The target is a 2Fe-2S ferredoxin from a candidate phylum of bacteria.

Target sequence: MGQEDEAVWTRVCRADEVPANGMKAFAVGGTSVLIVHTGAEFVAFQAMCPHEAIPLEQGIHDGCLLTCLEHTWQFDLKTGAPVGEAEEGLTGYRLREEGGAIYVALE

Starting minibinder sequence: SFEALMEAMRRRLIALVMLGYNRQAIRDARRVLREMKRLEPKTERNLERIERLGRLINRYERKVRRKERAAQ

Backbone model:
């Protein structure tokens, strides 16, 4: 964890449970978190599409954009910002990888 | 069924992004889209999905063409 970090870090999964270019949702402390391996890093977001309650893990991503296939809303994987036809972005969570495990700050 | 075609489309789009945005994968995705357009009866939900998937495939095809130009 970082020196300036006073957040509560919750363990989500082993890093190897989300292979490169994959993504998977995990139940964590009463909520659900999407862990995405962009090919370069791990990022964490809300698990459900903000347009409708569709699991984002059922979509696709190319390392840069996450696409929900129900209405083809797209989201920037660096920021969660909406792209193209999407009208809302994704809530993101701070993420740290330590000791082969992934942790998020759910706040 | 339409949901079976959605899963087939998902597999085509996964192949497209995983294989680096090639023309064959675009053609494969468009073939599934044509099957979706032919399947009756259509709900308003499925008509909207078809329209949006068509626009998504067009966005991916533009990426394929940009990639091809950069390789030349």
């Amino acid at each position: 964890m970082g020196q300036e970090d006073e957040a509560v870090w919750t363990r989500v999964c082993r890093a190897d449970e989300v292979p490169a270019n994959g993504m998977k949702a995990f139940a964590v402390g009463g909520t659900s978190v999407l862990i995405v391996h962009t090919g370069a890093e791990f990022v964490a977001f809300q698990a459900m599409c903000p347009h409708e309650a569709i699991p984002l893990e059922q979509g696709i991503h190319d390392g840069c954009l996450l696409t929900c296939l129900e209405h083809t809303w797209q989201f920037d994987l660096k920021t969660g910002a909406p792209v193209g036809e999407a009208e809302e972005g994704l809530t993101g969570y701070r993420l740290r990888e330590e000791g082969g495990a992934i942790y998020v700050a759910l706040e | 069924s339409f949901e079976a075609l959605m899963e087939a489309m998902r597999r085509r789009l996964i192949a497209l992004v995983m294989l680096g945005y090639n023309r064959q994968a675009i053609r494969d995705a468009r073939r599934v889209l044509r099957e979706m357009k032919r399947l009756e009866p259509k709900t308003e939900r499925n008509l909207e999905r078809i329209e949006r998937l068509g626009r998504l495939i067009n966005r991916y095809e533009r990426k394929v063409r940009r990639k091809e130009r950069a390789a030349q």

Every structure and every effect on binding described here is computed, not measured.

The first round makes R10N in the binder's first helix, and predicted binding is far weaker. The arginine hydrogen-bonds to the backbone of target Q58 and packs against Q58 and L69. With asparagine, no reliable pose emerges, perhaps because the shorter side chain cannot span that distance.

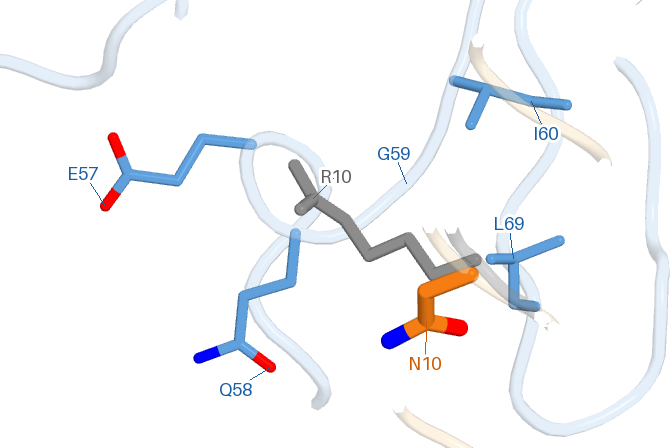
R10N laid onto the earlier pose near target Q58 and L69, with the old side chain gray, the new one orange and target residues blue. Only one of the repeated predictions is pictured each time, with dashes for its possible hydrogen bonds; the discussion ignores those that don't recur across predictions.

With L13M, one turn along the helix, predicted affinity falls. Both side chains rest against target I60, so the contacts offer no explanation, though branched leucine may fit more snugly than flexible methionine.

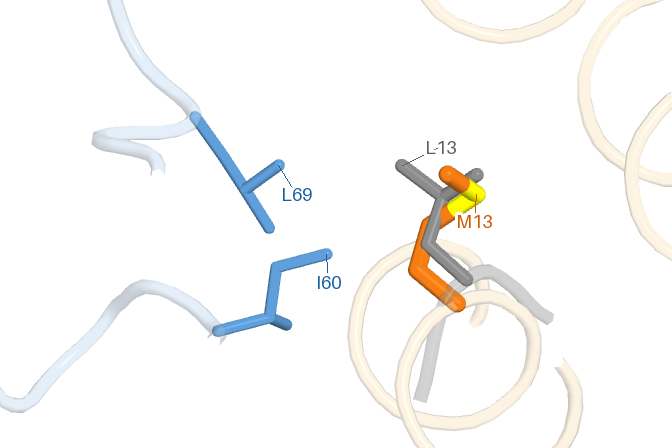
L13M beside target I60 and L69.

R59M, in the third helix, strengthens predicted binding and becomes the baseline. A salt bridge to target E85 gives way to a glancing contact with Q74. The binder's R52 and R55 also pair with E85, so this charge may be redundant, but the source of the gain is unclear.

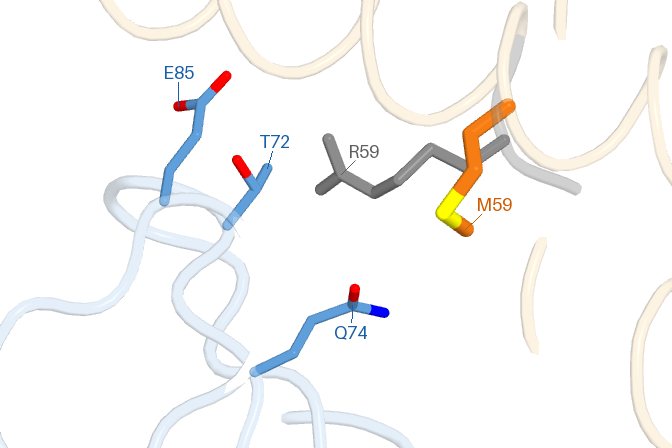
R59M with target T72, Q74 and E85.

Next comes L56D in the same helix, and predicted affinity falls sharply. Leucine lies against the target's strand residues T67 and T72, whereas the aspartate variant has no dependable pose. Burying a carboxylate there probably costs hydration with little in return.

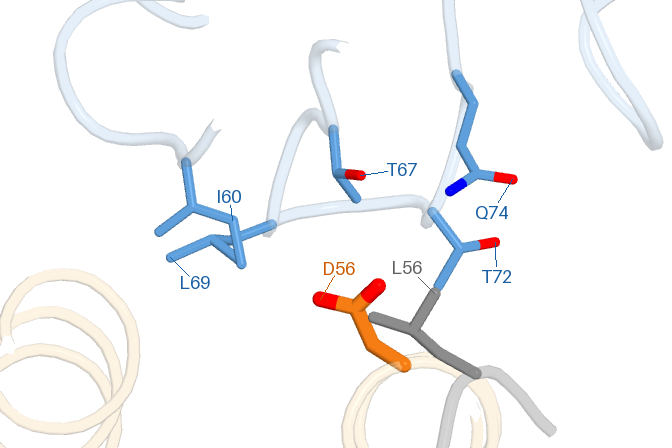
L56D among target T67, L69 and T72.

Predicted affinity rises with V17I in the first helix, and the mutation is kept. Isoleucine packs against target D62 as valine does, while the binder's Y21 loses its hydrogen bond to D62. The extra carbon may fill the space better.

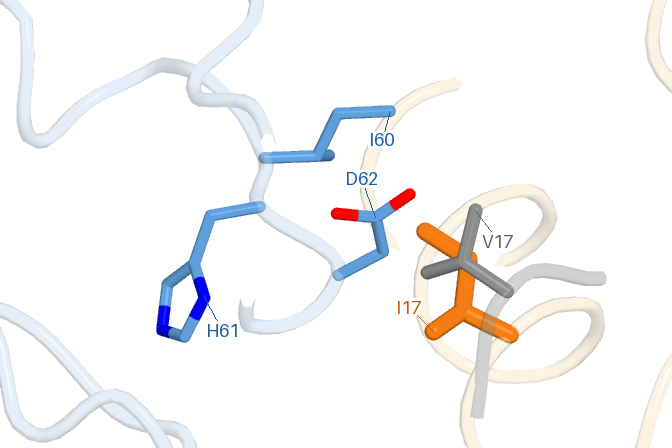
V17I near target I60, H61 and D62.

R10L, R52L and L56K enter together, and predicted binding is much weaker. In the baseline, R10 hydrogen-bonds to the target backbone from E57 to G59, R52 engages H71, T72 and E85, and L56 covers T67 and T72. Two polar anchors turn hydrophobic and a packing residue gains a charge. No credible pose results, and the blame cannot be apportioned.

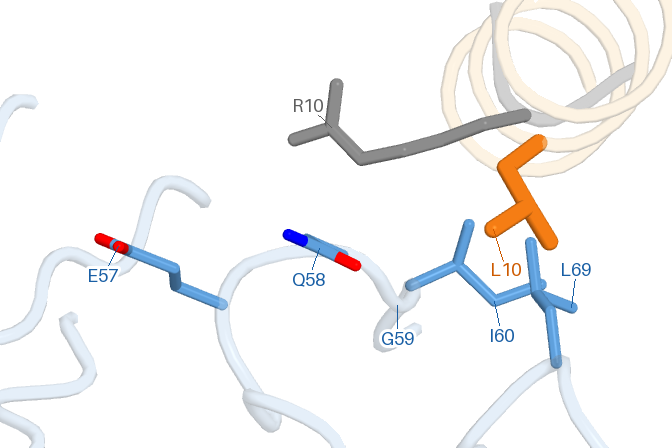
R10L laid onto the earlier pose, near target E57, Q58, G59 and L69.

I14Q, in the first helix, leaves predicted affinity about level and is set aside. Glutamine still packs against target I60, presumably through its methylene groups. The binder's I17 gains contact with I60, while R10 trades hydrogen bonds to the Q58 and G59 backbone for packing on G59.

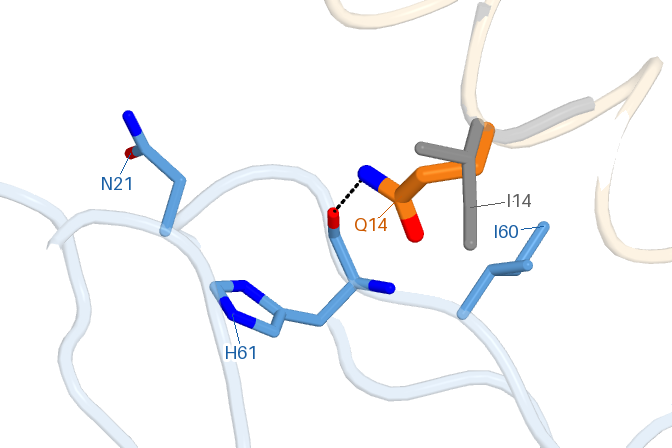
I14Q with target N21, I60 and H61.

Under E48K, a charge reversal in the third helix, predicted binding weakens. Glutamate only brushes target H71, and lysine finds no lasting partner. However, the binder's R52 loses its hydrogen bond to the H71 backbone, and both R52 and R55 lose their salt bridges to E85. The glutamate may help orient these arginines, which a lysine would repel.

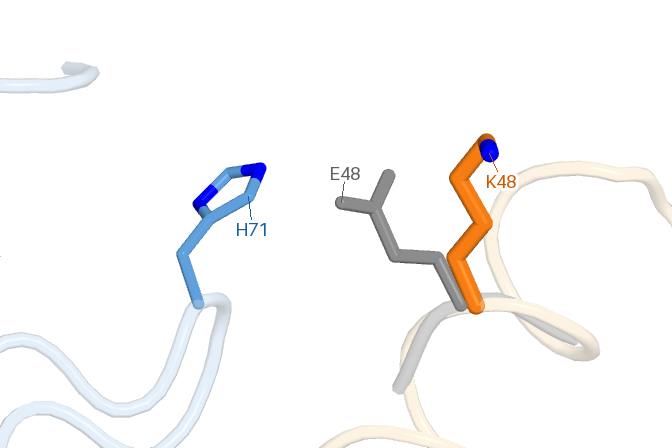
E48K beside target H71.

L53F, also in the third helix, brings a steep fall in predicted affinity. Leucine grazes target L69 and T72. Phenylalanine packs against L69, but the binder's R49 stops packing against E70, suggesting that the ring crowds this target loop.

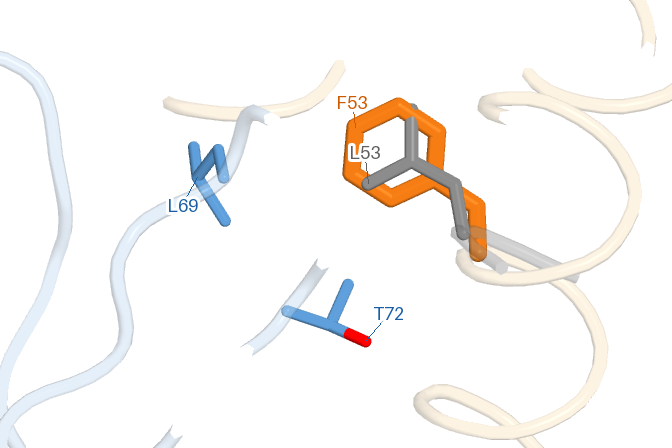
L53F with target L69 and T72.

Predicted binding is essentially unchanged by M9L, which is not retained. Neither side chain at this first-helix position holds a contact with the target, consistent with the neutral result.

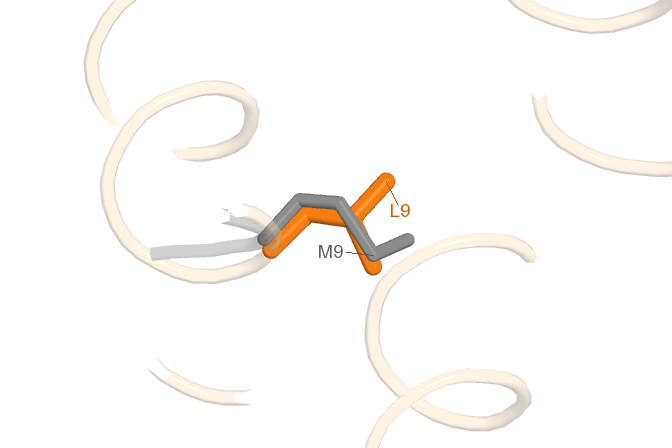
M9L, with no target residue close enough to draw.

The next round makes I26L in the second helix. Predicted affinity barely moves, and the baseline stands. Neither isomer has a stable target contact, and although the binder's K63 loses its salt bridge to target D62, no net cost appears.

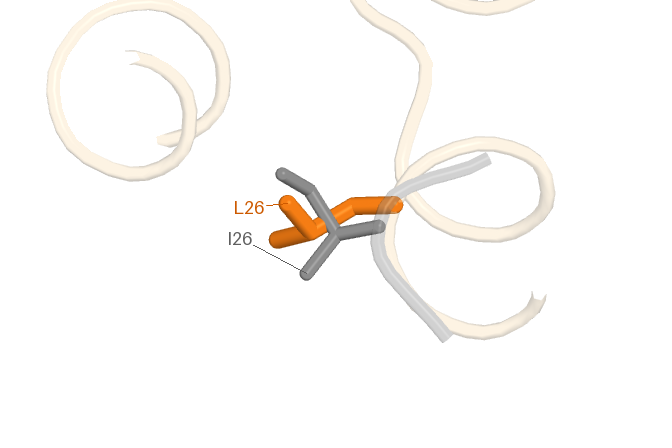
I26L, with no target residue within drawing range.

Combining R10Y, L53I and L56R makes predicted binding far weaker. The mutations replace the arginine bonded to the target's E57–G59 backbone, move a branch point near L69 and put a charge against T67 and T72. No trustworthy pose is found, and any of the three could contribute.

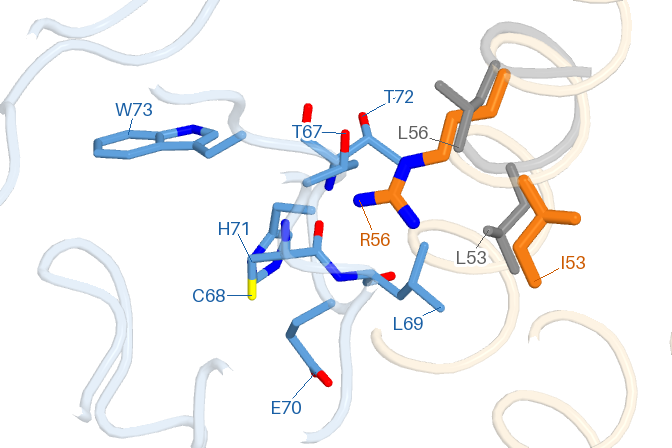
L56R and L53I laid onto the earlier pose, near target T67, L69 and T72.

With R52G in the third helix, predicted affinity drops a long way. Arginine packs against target H71 and T72, hydrogen-bonds to the H71 backbone and pairs with E85, while glycine scarcely reaches T72. The pose shifts: binder M6 leaves L69, R10 leaves Q58, and R11 moves onto Q58, I60 and L69. R52 thus seems to hold the binder in register, though glycine may also loosen the helix.

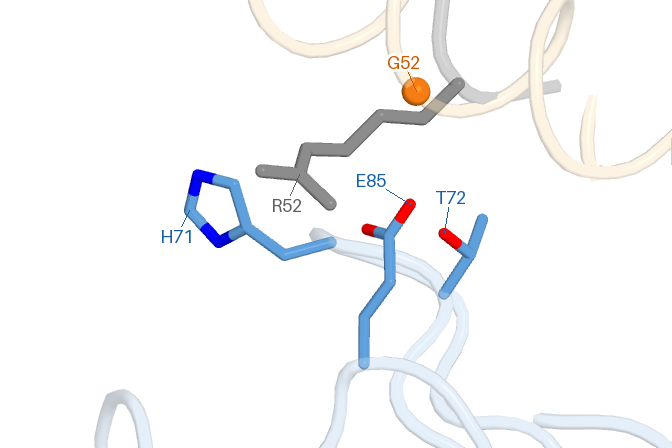
R52G with target H71, T72 and E85.

R49Q, a turn earlier, weakens predicted binding greatly. Arginine both packs against target E70 and forms a salt bridge with it, and the glutamine variant yields no convincing pose. A shorter, neutral amide is apparently a poor substitute beside this carboxylate.

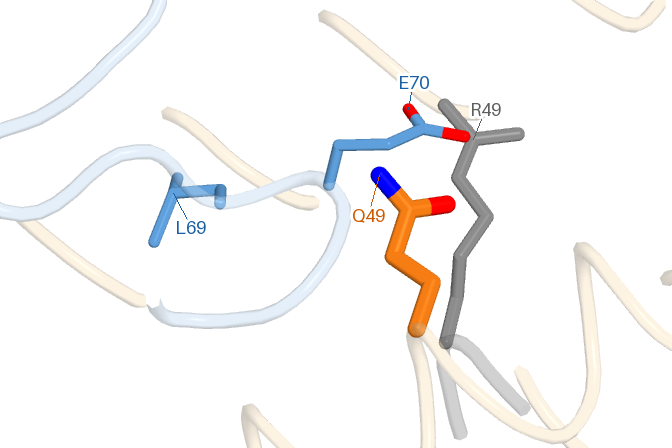
R49Q laid onto the earlier pose, near target L69 and E70.

When R12A, I14Q and I26L are made together, predicted affinity rises, and all three join the baseline. Binder positions 12 and 26 have no lasting target contact before or after. Q14 exchanges packing on target I60 for a hydrogen bond to the H61 backbone. As in earlier rounds, I17 reaches I60, R10 swaps backbone hydrogen bonds for packing on G59, and K63 loses D62. I14Q and I26L are each neutral alone and R12A is untested alone, so the gain belongs to the set.

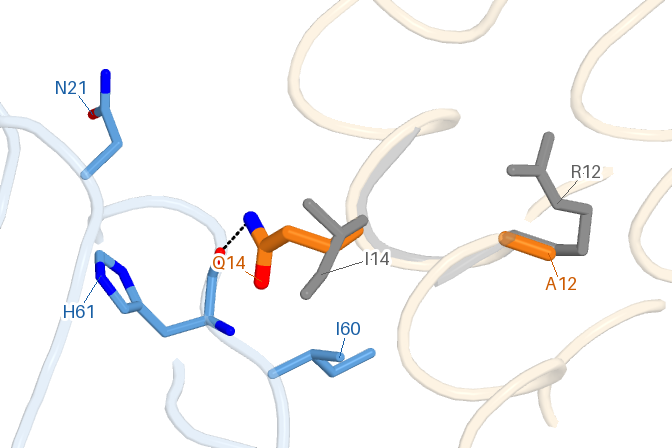
I14Q and R12A, with target N21, I60 and H61.

R10Y, Y21A and L56R together leave predicted binding much weaker. In the baseline, R10 lies against target Q58, G59 and L69, the loop residue Y21 just touches D62, and L56 rests on T72. The variant has no reliable pose. It shares R10Y and L56R with an earlier combination that fares similarly, which casts suspicion on that pair without separating them.

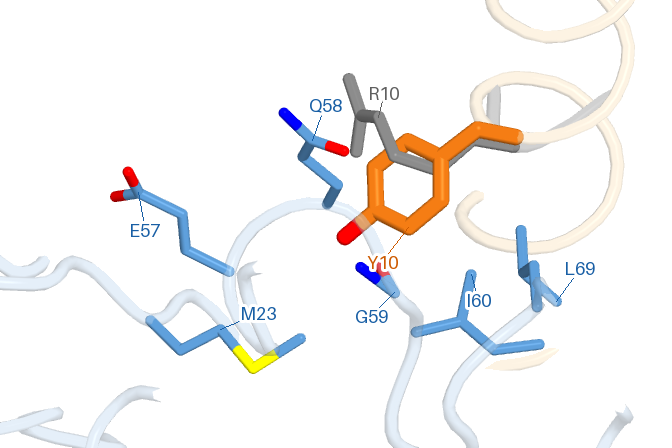
R10Y laid onto the earlier pose, near target Q58, G59 and L69.

R10L on its own lowers predicted affinity steeply. Leucine keeps the contact with target L69 but loses Q58 and G59. The binder's Q14 also loses its hydrogen bond to H61, although Y21 regains one to D62. Like asparagine, leucine probably lacks the reach of arginine.

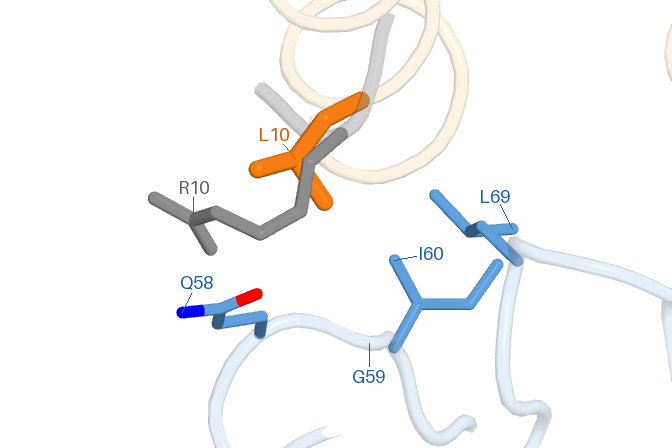
R10L with target Q58, G59, I60 and L69.

The best design carries R12A, I14Q, V17I, I26L and R59M. Its predicted binding is far stronger than that of the starting design, and its interface is modelled with confidence.

Final sequence: SFEALMEAMRRALQALIMLGYNRQALRDARRVLREMKRLEPKTERNLERIERLGRLINMYERKVRRKERAAQ

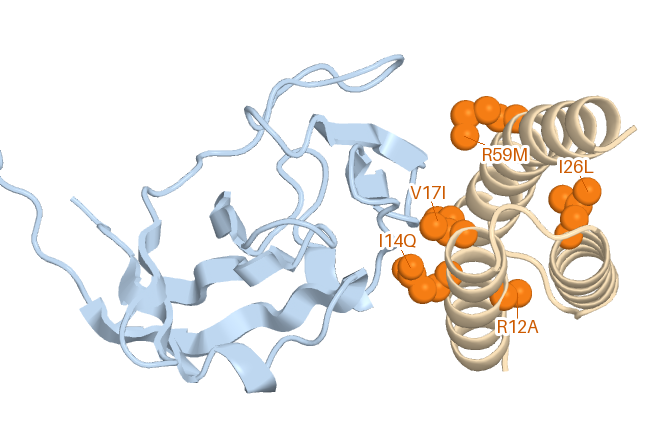
The final complex, with the target pale blue, the binder pale orange and the side chains that differ from the start as orange spheres.

Against this target, the predictions favor two helices that combine aliphatic packing with long, positively charged side chains. On the binder's first helix, they favor arginine at position 10, lying across target Q58, G59 and L69, leucine at 13 against I60, and isoleucine at 17 against I60 and D62. Position 14 accepts isoleucine or a glutamine that can bond to the H61 backbone. Binder M6, M18 and Y60 add packing against L69, N21 and I60 respectively, though they are untested.

On the third helix, the predictions favor R49 facing target E70 and R52 spanning H71, T72 and E85, with glutamate nearby at 48. The untested R45 and R55 also pair with those target glutamates. Leucine suits positions 53 and 56, near L69 and T72, and methionine outperforms arginine at 59, so a salt bridge is not always worth keeping. The predictions argue against shortening the arginines at 10, 49 or 52, and against methionine at 13, lysine at 48, phenylalanine at 53 or aspartate at 56. Positive charge at 56 is also suspect, although it appears only alongside other mutations.